# A nanobody against a cyanobacterial nucleotidyltransferase domain

A tryptophan sits on a helix of the target, a nucleotidyltransferase domain-containing protein from Pseudanabaena cinerea, in a site that mixes hydrophobic side chains with amides and charges. Here a nanobody aimed at that site is changed one substitution at a time. All structures and binding effects come from computation, and none has been measured.

Target sequence: MESKVLLQRIKEIVYEIEPTAQIFLYGSRARANARPDSDWDILILVDGVVNPSRRDRLRHQIYEIEWETGEVICSIIRSRQEWNTPRFQQTPFSKSIEKEAILL

Starting nanobody: QVQLVETGGGLVQPGGSLRLSCTASGFTSSTALATWYRQAPGKQRELVAVIFVRTDRRNYTDSVRGRFTISRDNTKNMVYLQMNSLKPEDTAVYYCNVGGSTSWGQGTQVTVSS

Computed backbone of the complex, before any changes:
């Protein structure tokens, strides 16, 4: 499946569940140095508390895309409020996202 | 308590330009992201643009890339959206979000019609 089509599919299914989500591509696919079999690294920021049920609902939809396409999609789902805390902003991951992530 | 006020909307012809402003008050923690969203009649709110405060990196949804520019002024706690080459499909209420606030402002109406 073409990258553009895959990313559009991810956007559509996430927005059906979480209309105000911020969806970012990061990792090797965002740096444009991915191998053909590289994972798709996706960060999803949502409003409010991310409980297990909410996270599992999103991951189930992403799993359906993986099943249909044979691609590996590694998703991280975080609260937008948590992302903006000083504690989280100090992490290497947060800094990496700020450096390289691409809005989908 | 964060208060967000969006201004700068209006009626404009296709091809025109508008500059939206977002003022955030009551905010005391650092901001990692500032974001613009829009909501057209009968549609869900959709992401338009984001700016990463620390790196000044800017990202846009495909439908506005090359036409819209997000920017900020930290000294005034202001976030902007410069909208050029406006199209009828850009008609929506525009909302900002700063610092991951769960509060939304009233938004500012942008109407693009011939």
């Amino acid at each position: 499946m073409e990258s553009k089509v895959l990313l559009q599919r991810i956007k559509e299914i996430v927005y059906e569940i979480e209309p105000t989500a911020q969806i970012f591509l990061y990792g090797s696919r965002a740096r444009a140095n991915a191998r053909p079999d590289s994972d798709w690294d996706i960060l999803i920021l949502v409003d409010g508390v991310v409980n297990p049920s909410r996270r599992d609902r999103l991951r189930h939809q992403i799993y359906e895309i993986e099943w249909e396409t044979g691609e590996v999609i590694c998703s991280i789902i975080r609260s937008r409020q948590e992302w903006n805390t000083p504690r989280f902003q100090q992490t290497p991951f947060s800094k990496s996202i700020e450096k390289e992530a691409i809005l989908l | 308590q964060v208060q967000l006020v969006e201004t700068g909307g209006g009626l404009v012809q296709p091809g025109g330009s508008l500059r939206l402003s977002c003022t955030a008050s009551g905010f005391t923690s650092s901001t990692a992201l500032a974001t613009w969203y829009r909501q057209a009649p009968g549609k869900q709110r959709e992401l338009v643009a984001v700016i990463f405060v620390r790196t000044d990196r800017r990202n846009y949804t495909d439908s506005v890339r090359g036409r819209f520019t997000i920017s900020r002024d930290n000294t005034k706690n202001m976030v902007y959206l410069q909208m050029n080459s406006l199209k009828p499909e850009d008609t929506a209420v525009y909302y900002c979000n700063v610092g991951g606030s769960t509060s939304w402002g009233q938004g500012t109406q942008v109407t693009v019609s011939s």

Residues are numbered sequentially along each chain, without an antibody numbering scheme. Each variant is compared with the current lead, initially the starting nanobody.

## The CDR2 loop

What does p.Phe52Val do in the nanobody's CDR2? It is predicted to impair binding. The original phenylalanine rests against target Phe24, on a strand, and Ile97 and Glu98, on a helix. Valine may be too short to bridge them, though the variant has no reliable modelled placement to confirm this.

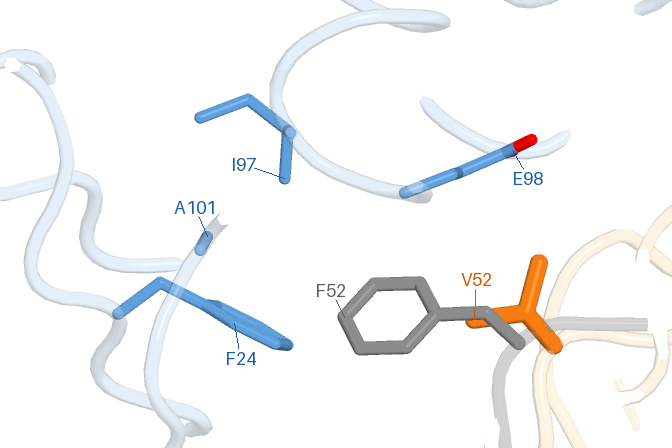
The p.Phe52Val substitution, with the old side chain in gray, the new one in orange, and target Phe24, Ile97, Glu98 and Ala101 in blue. Only one of the repeated predictions is pictured each time, with dashes for its possible hydrogen bonds; a bond that most other predictions lack is treated as absent in the text.

How about p.Phe52Tyr, which adds a hydroxyl to the ring? The calculation strongly disfavors it and settles on no dependable arrangement. The space beside target Phe24 and Ile97 may offer the hydroxyl neither room nor a hydrogen-bond partner.

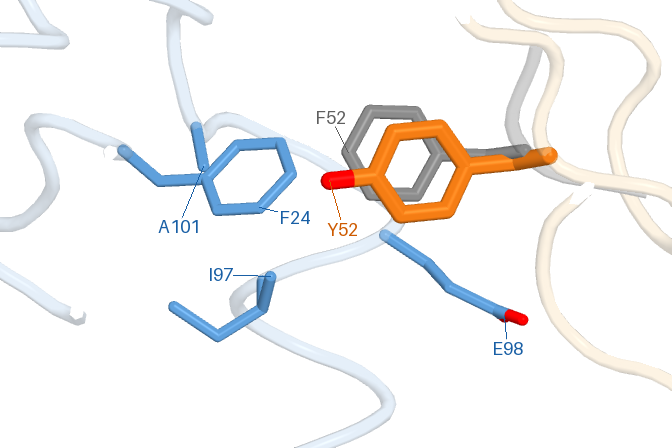
The p.Phe52Tyr substitution beside target Phe24, Ile97, Glu98 and Ala101.

What of a smaller ring, in p.Phe52His? This variant is expected to be a much weaker binder. Its contacts are uncertain, but histidine's polar nitrogens plausibly suit the hydrophobic surface of target Phe24 and Ile97 less well than an all-carbon ring.

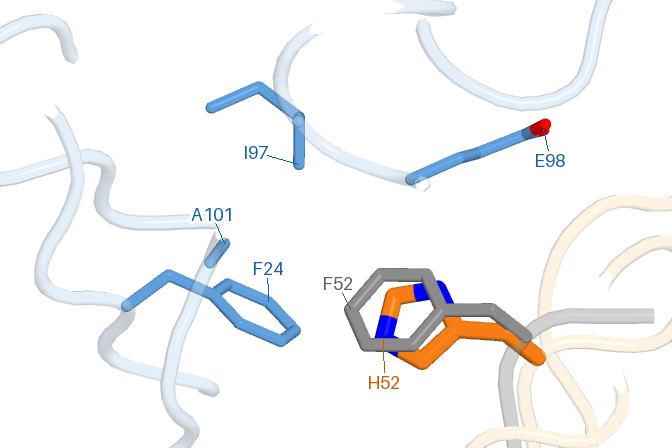
The p.Phe52His substitution with target Phe24, Ile97, Glu98 and Ala101.

Further along CDR2, what follows from p.Arg57Gly? Predicted binding is about the same, and the current lead stays. Arginine hydrogen-bonds to the backbone of target Glu98, Lys99 and Ala101 and lies against Lys99 and Glu100. Glycine makes no lasting contact, and nanobody Arg54 and Thr55 also lose some of their contact with target Glu98. The contacts do not explain why this costs so little.

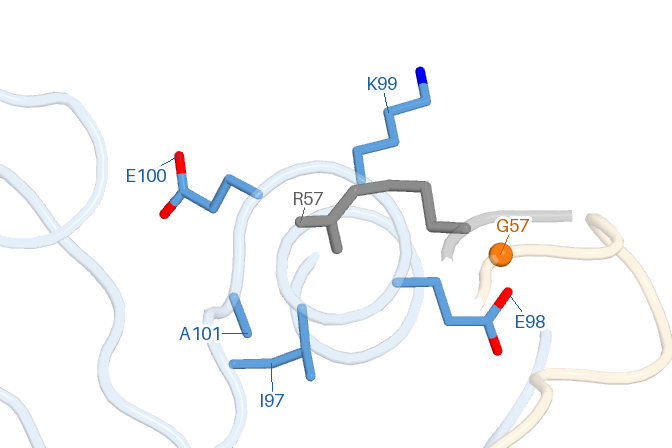
The p.Arg57Gly substitution alongside target Ile97 through Ala101.

How does an amide fare, in p.Phe52Asn? It is disfavored by the calculation. No trustworthy geometry emerges, but a short polar side chain probably cannot reproduce the ring's packing against target Phe24, Ile97 and Glu98.

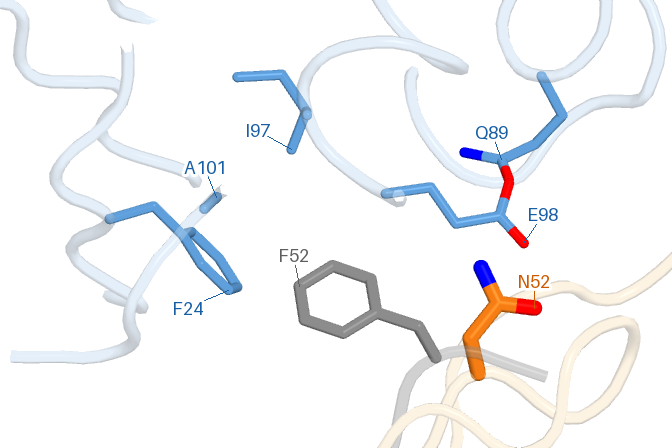
The p.Phe52Asn substitution near target Phe24, Gln89, Ile97, Glu98 and Ala101.

## CDR1 and CDR2 along the target's helices

What does p.Ala32His do in CDR1? It is predicted to impair binding. Alanine nestles against target Asn84 and Gln89, and its backbone hydrogen-bonds to Asn84. The histidine variant cannot be placed with confidence, so the cause remains open.

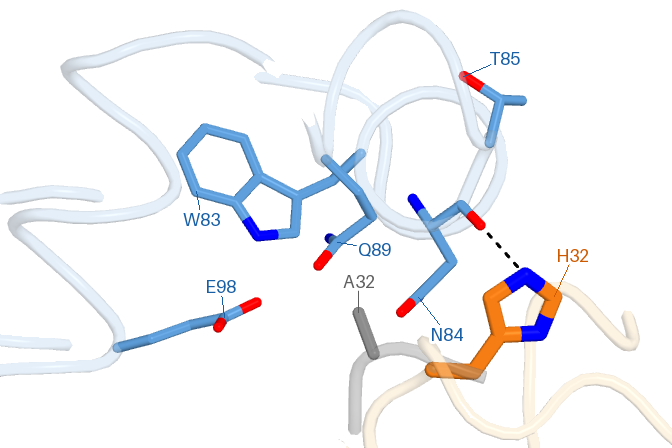
The p.Ala32His substitution among target Trp83, Asn84, Thr85, Gln89 and Glu98.

Back in CDR2, what happens with p.Phe52Gly? The variant is expected to be a much weaker binder, and its position on the target is unresolved. Glycine has no side chain to cover target Phe24 and Ile97, and it may also loosen the loop. Together, the substitutions here suggest a need for a large, nonpolar ring.

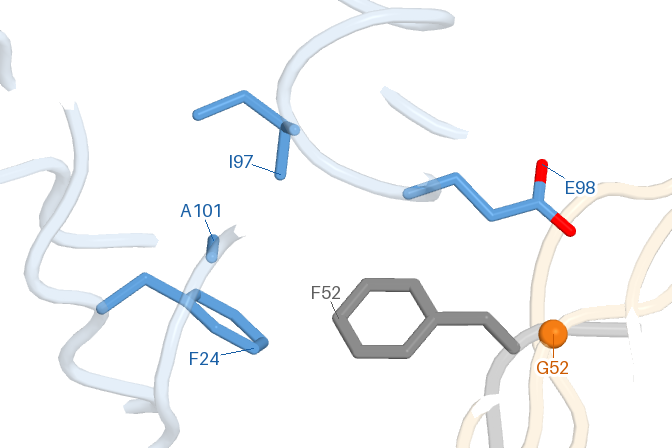
The p.Phe52Gly substitution facing target Phe24, Ile97, Glu98 and Ala101.

Does p.Ser30Arg in CDR1 make a difference? Predicted binding hardly moves, so serine stays. Its hydrogen bond to target Gln89 gives way to glancing arginine contacts with Asn84, Pro86 and Gln89, while nanobody Arg57 loses its bond to the target Glu98 backbone. Position 30 appears to be peripheral.

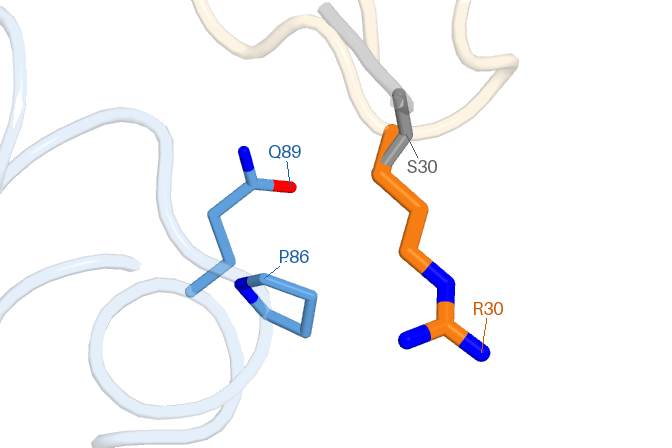
The p.Ser30Arg substitution near target Pro86 and Gln89.

What about p.Thr55His in CDR2? The calculation disfavors it. Threonine sits against target Glu98 and hydrogen-bonds to its backbone. A bulkier ring may not manage that close approach, although the variant's structure is too uncertain to tell.

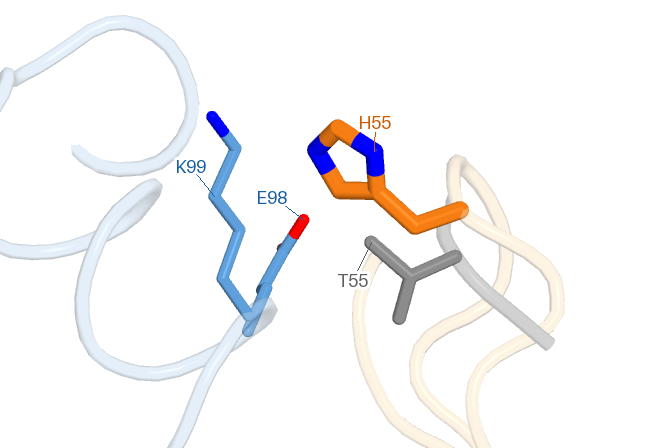
The p.Thr55His substitution beside target Glu98 and Lys99.

How does CDR1 take p.Ala32Tyr? The substitution is predicted to improve binding, and this variant becomes the current lead. Tyrosine keeps alanine's backbone hydrogen bond to target Asn84 and its packing against Asn84 and Gln89, and also reaches Pro86. Aromatic rings often pack well against proline, which may account for the gain. Elsewhere, nanobody Tyr37 gains a hydrogen bond to target Gln22, and the backbone of nanobody Ser101 bonds to target Gln81.

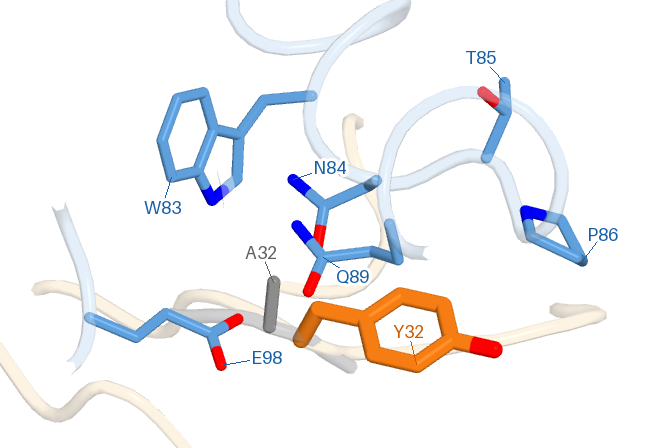
The p.Ala32Tyr substitution with target Trp83, Asn84, Thr85, Pro86, Gln89 and Glu98.

## CDR3 and the far end of CDR2

With Tyr32 in place, what does p.Gly100Asn do in CDR3? It is favored by the calculation and joins the current lead. Glycine's backbone hydrogen bond to target Gln81 is replaced by asparagine packing against that residue, and the backbone of nanobody Gly99 now bonds to target Asn84. A residue less flexible than glycine may help settle the loop against the helix.

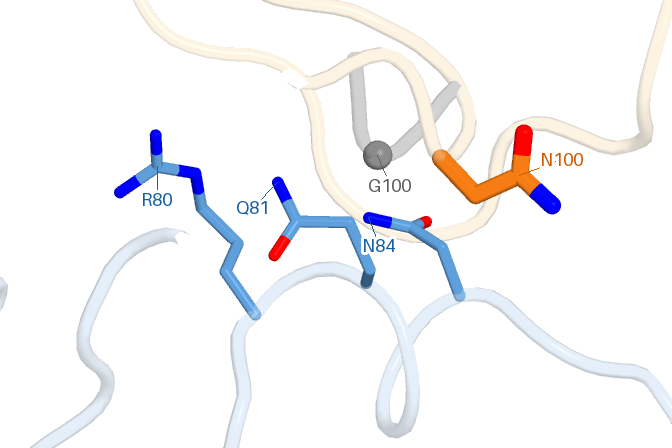
The p.Gly100Asn substitution next to target Arg80, Gln81 and Asn84.

What comes of p.Arg57Pro in CDR2? This variant is expected to be a weaker binder. In the current lead, arginine bonds to the backbone of target Lys99 and Ala101 and leans on Lys99 and Glu100. Proline holds no consistent contact, though the backbone of nanobody Arg54 gains a bond to target Glu98. Since glycine is tolerated in the starting design, the penalty may come from proline's constraint on the loop.

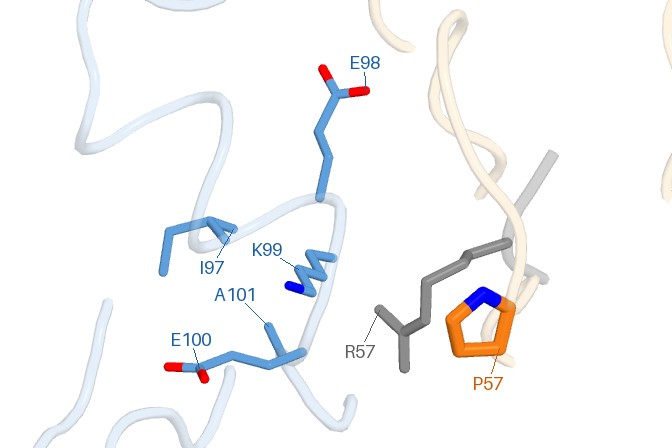
The p.Arg57Pro substitution opposite target Ile97 through Ala101.

And if p.Arg57Glu reverses the charge? That is predicted to impair binding severely. No convincing complex shows what replaces arginine's bonds to the target backbone, but repulsion from target Glu98 and Glu100 is a reasonable inference.

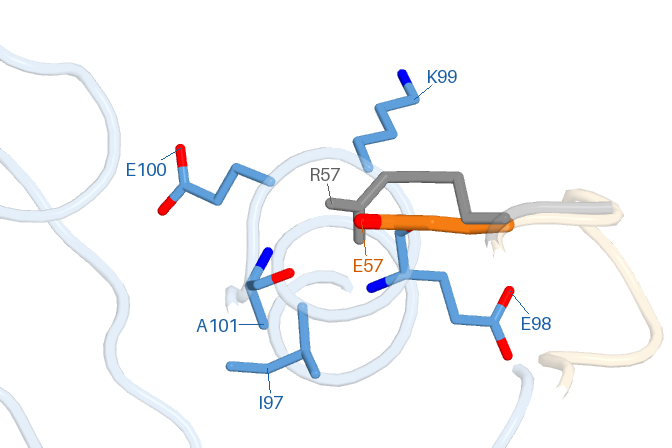
The p.Arg57Glu variant laid onto the earlier design's pose, with target Ile97 through Ala101.

What does a neutral amide do, in p.Arg57Asn? The variant is expected to be a stronger binder and becomes the current lead, keeping Tyr32 and Asn100. Asparagine gives up arginine's contacts with target Lys99 and Glu100 and hydrogen-bonds to the backbone of Glu98 and Ala101. A short amide may make such bonds without the cost of immobilizing a long, flexible side chain.

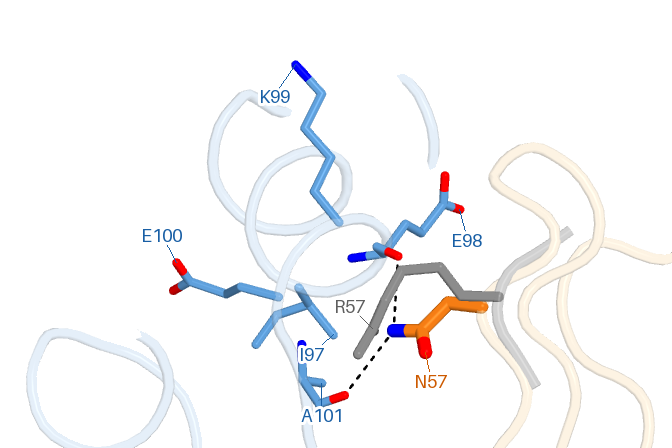
The p.Arg57Asn substitution beside target Ile97 through Ala101.

## CDR1 and CDR3 around target Asn84

How does p.Tyr32Arg fare in CDR1? It is strongly disfavored by the calculation. Arginine keeps the backbone bond to target Asn84 and the packing against Asn84 and Gln89. It adds contact with Trp83, hydrogen bonds to the Trp83 backbone and Ser94, and a salt bridge to Glu98.

However, tyrosine's contact with target Pro86 disappears, nanobody Leu33 and Phe52 lose their packing against target Trp83, and nanobody Arg45 parts from target Thr20. The new polar bonds apparently do not repay the disturbed packing.

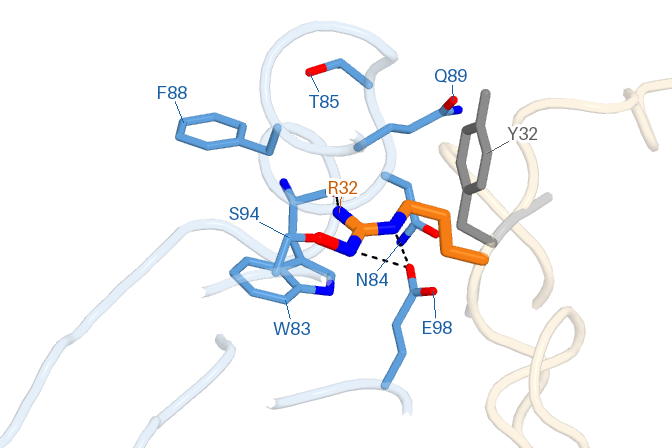
The p.Tyr32Arg substitution among target Trp83, Asn84, Thr85, Phe88, Gln89, Ser94 and Glu98.

What does p.Gly99Asn do in CDR3? It is predicted to impair binding. Asparagine retains glycine's backbone bond to target Asn84 and also presses against that residue, but nanobody Tyr32 loses its own backbone bond to it. The added bulk may crowd a spot that CDR1 and CDR3 share.

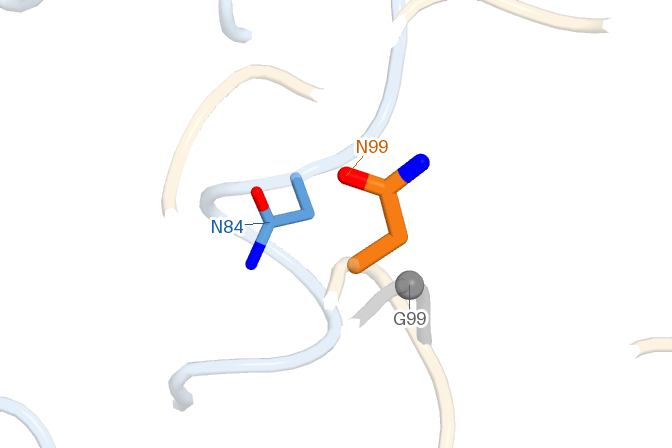
The p.Gly99Asn substitution with target Asn84.

Next door, what is the effect of p.Asn100Arg? The calculation rates it about level with the current lead, so asparagine stays. Packing shifts from target Gln81 to Asn84 and Thr85, suggesting that this position has more than one comparable way to meet the surface.

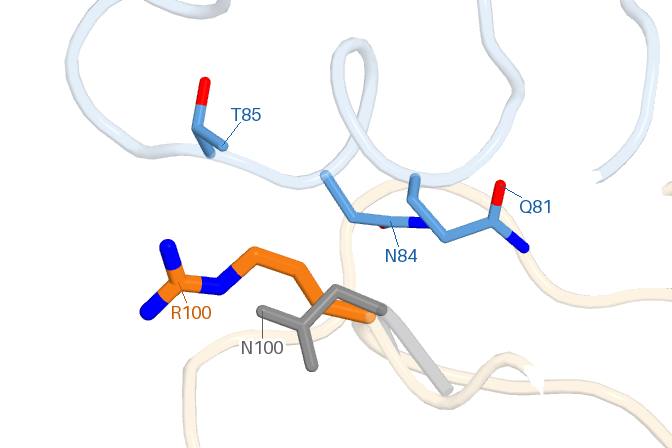
The p.Asn100Arg substitution near target Gln81, Asn84 and Thr85.

Does the extra methyl group of p.Ser30Thr matter in CDR1? Predicted binding is essentially unchanged, and the substitution is not kept. Serine now only grazes target Asn84, and threonine has no persistent partner, as befits an edge position. Around target Arg80, nanobody Asn97 gains packing, while nanobody Leu33 loses packing and Tyr37 loses a hydrogen bond.

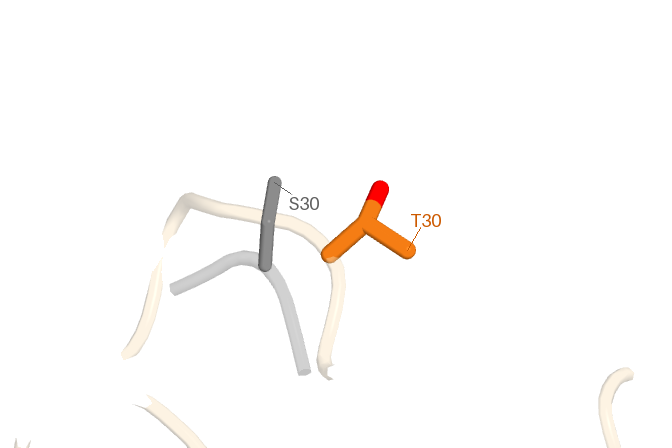
The p.Ser30Thr substitution, with no target residue close enough to be drawn.

What about p.Gly99Ser in CDR3? The variant is expected to bind about as well as the current lead, which keeps glycine. Both residues bond to target Asn84 through their backbone, and serine seems small enough to avoid the crowding inferred for asparagine.

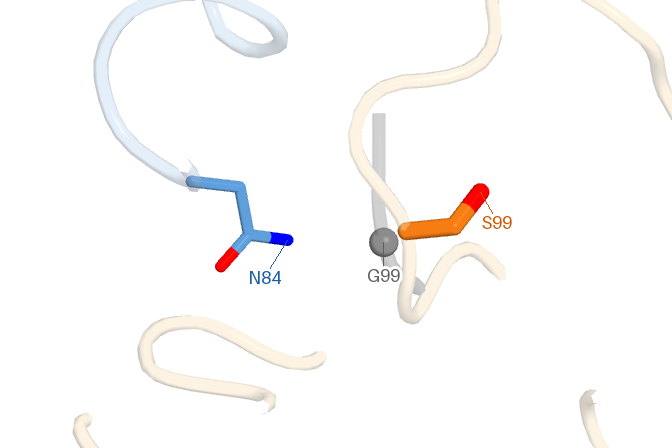
The p.Gly99Ser substitution beside target Asn84.

## The whole interface

The best design overall carries p.Ala32Tyr + p.Arg57Asn + p.Gly100Asn. It is predicted to bind far better than the starting nanobody, and its interface is modelled with confidence.

Final nanobody: QVQLVETGGGLVQPGGSLRLSCTASGFTSSTYLATWYRQAPGKQRELVAVIFVRTDNRNYTDSVRGRFTISRDNTKNMVYLQMNSLKPEDTAVYYCNVGNSTSWGQGTQVTVSS

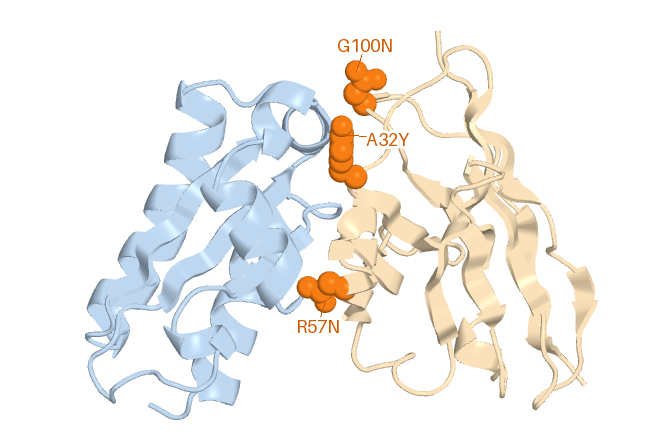
The whole final complex, with the target in pale blue, the nanobody in pale orange, and the side chains that differ from the start as orange spheres.

In CDR2, the predictions favor phenylalanine at position 52, where it meets target Phe24, Trp83, Ile97, Glu98 and Ala101. Beside it, they favor compact polar residues that bond to the target backbone: threonine at 55 and asparagine at 57. In CDR1 they favor tyrosine at 32, against target Pro86, while position 30 is permissive. In CDR3 they favor glycine or serine at 99 and asparagine or arginine at 100.

Other modelled contacts are untested by substitution. Nanobody Arg54 forms a salt bridge with target Glu98, framework Tyr37 bonds to target Thr20, Gln22 and Arg80, and nanobody Leu47 and Asn59 rest against target Leu103.

The predictions argue against smaller or more polar residues at nanobody position 52, histidine at 32 or 55, proline or glutamate at 57, and asparagine's bulk at 99. They also disfavor arginine at 32, where extra polar bonds come with a loss of packing around target Trp83 and Pro86.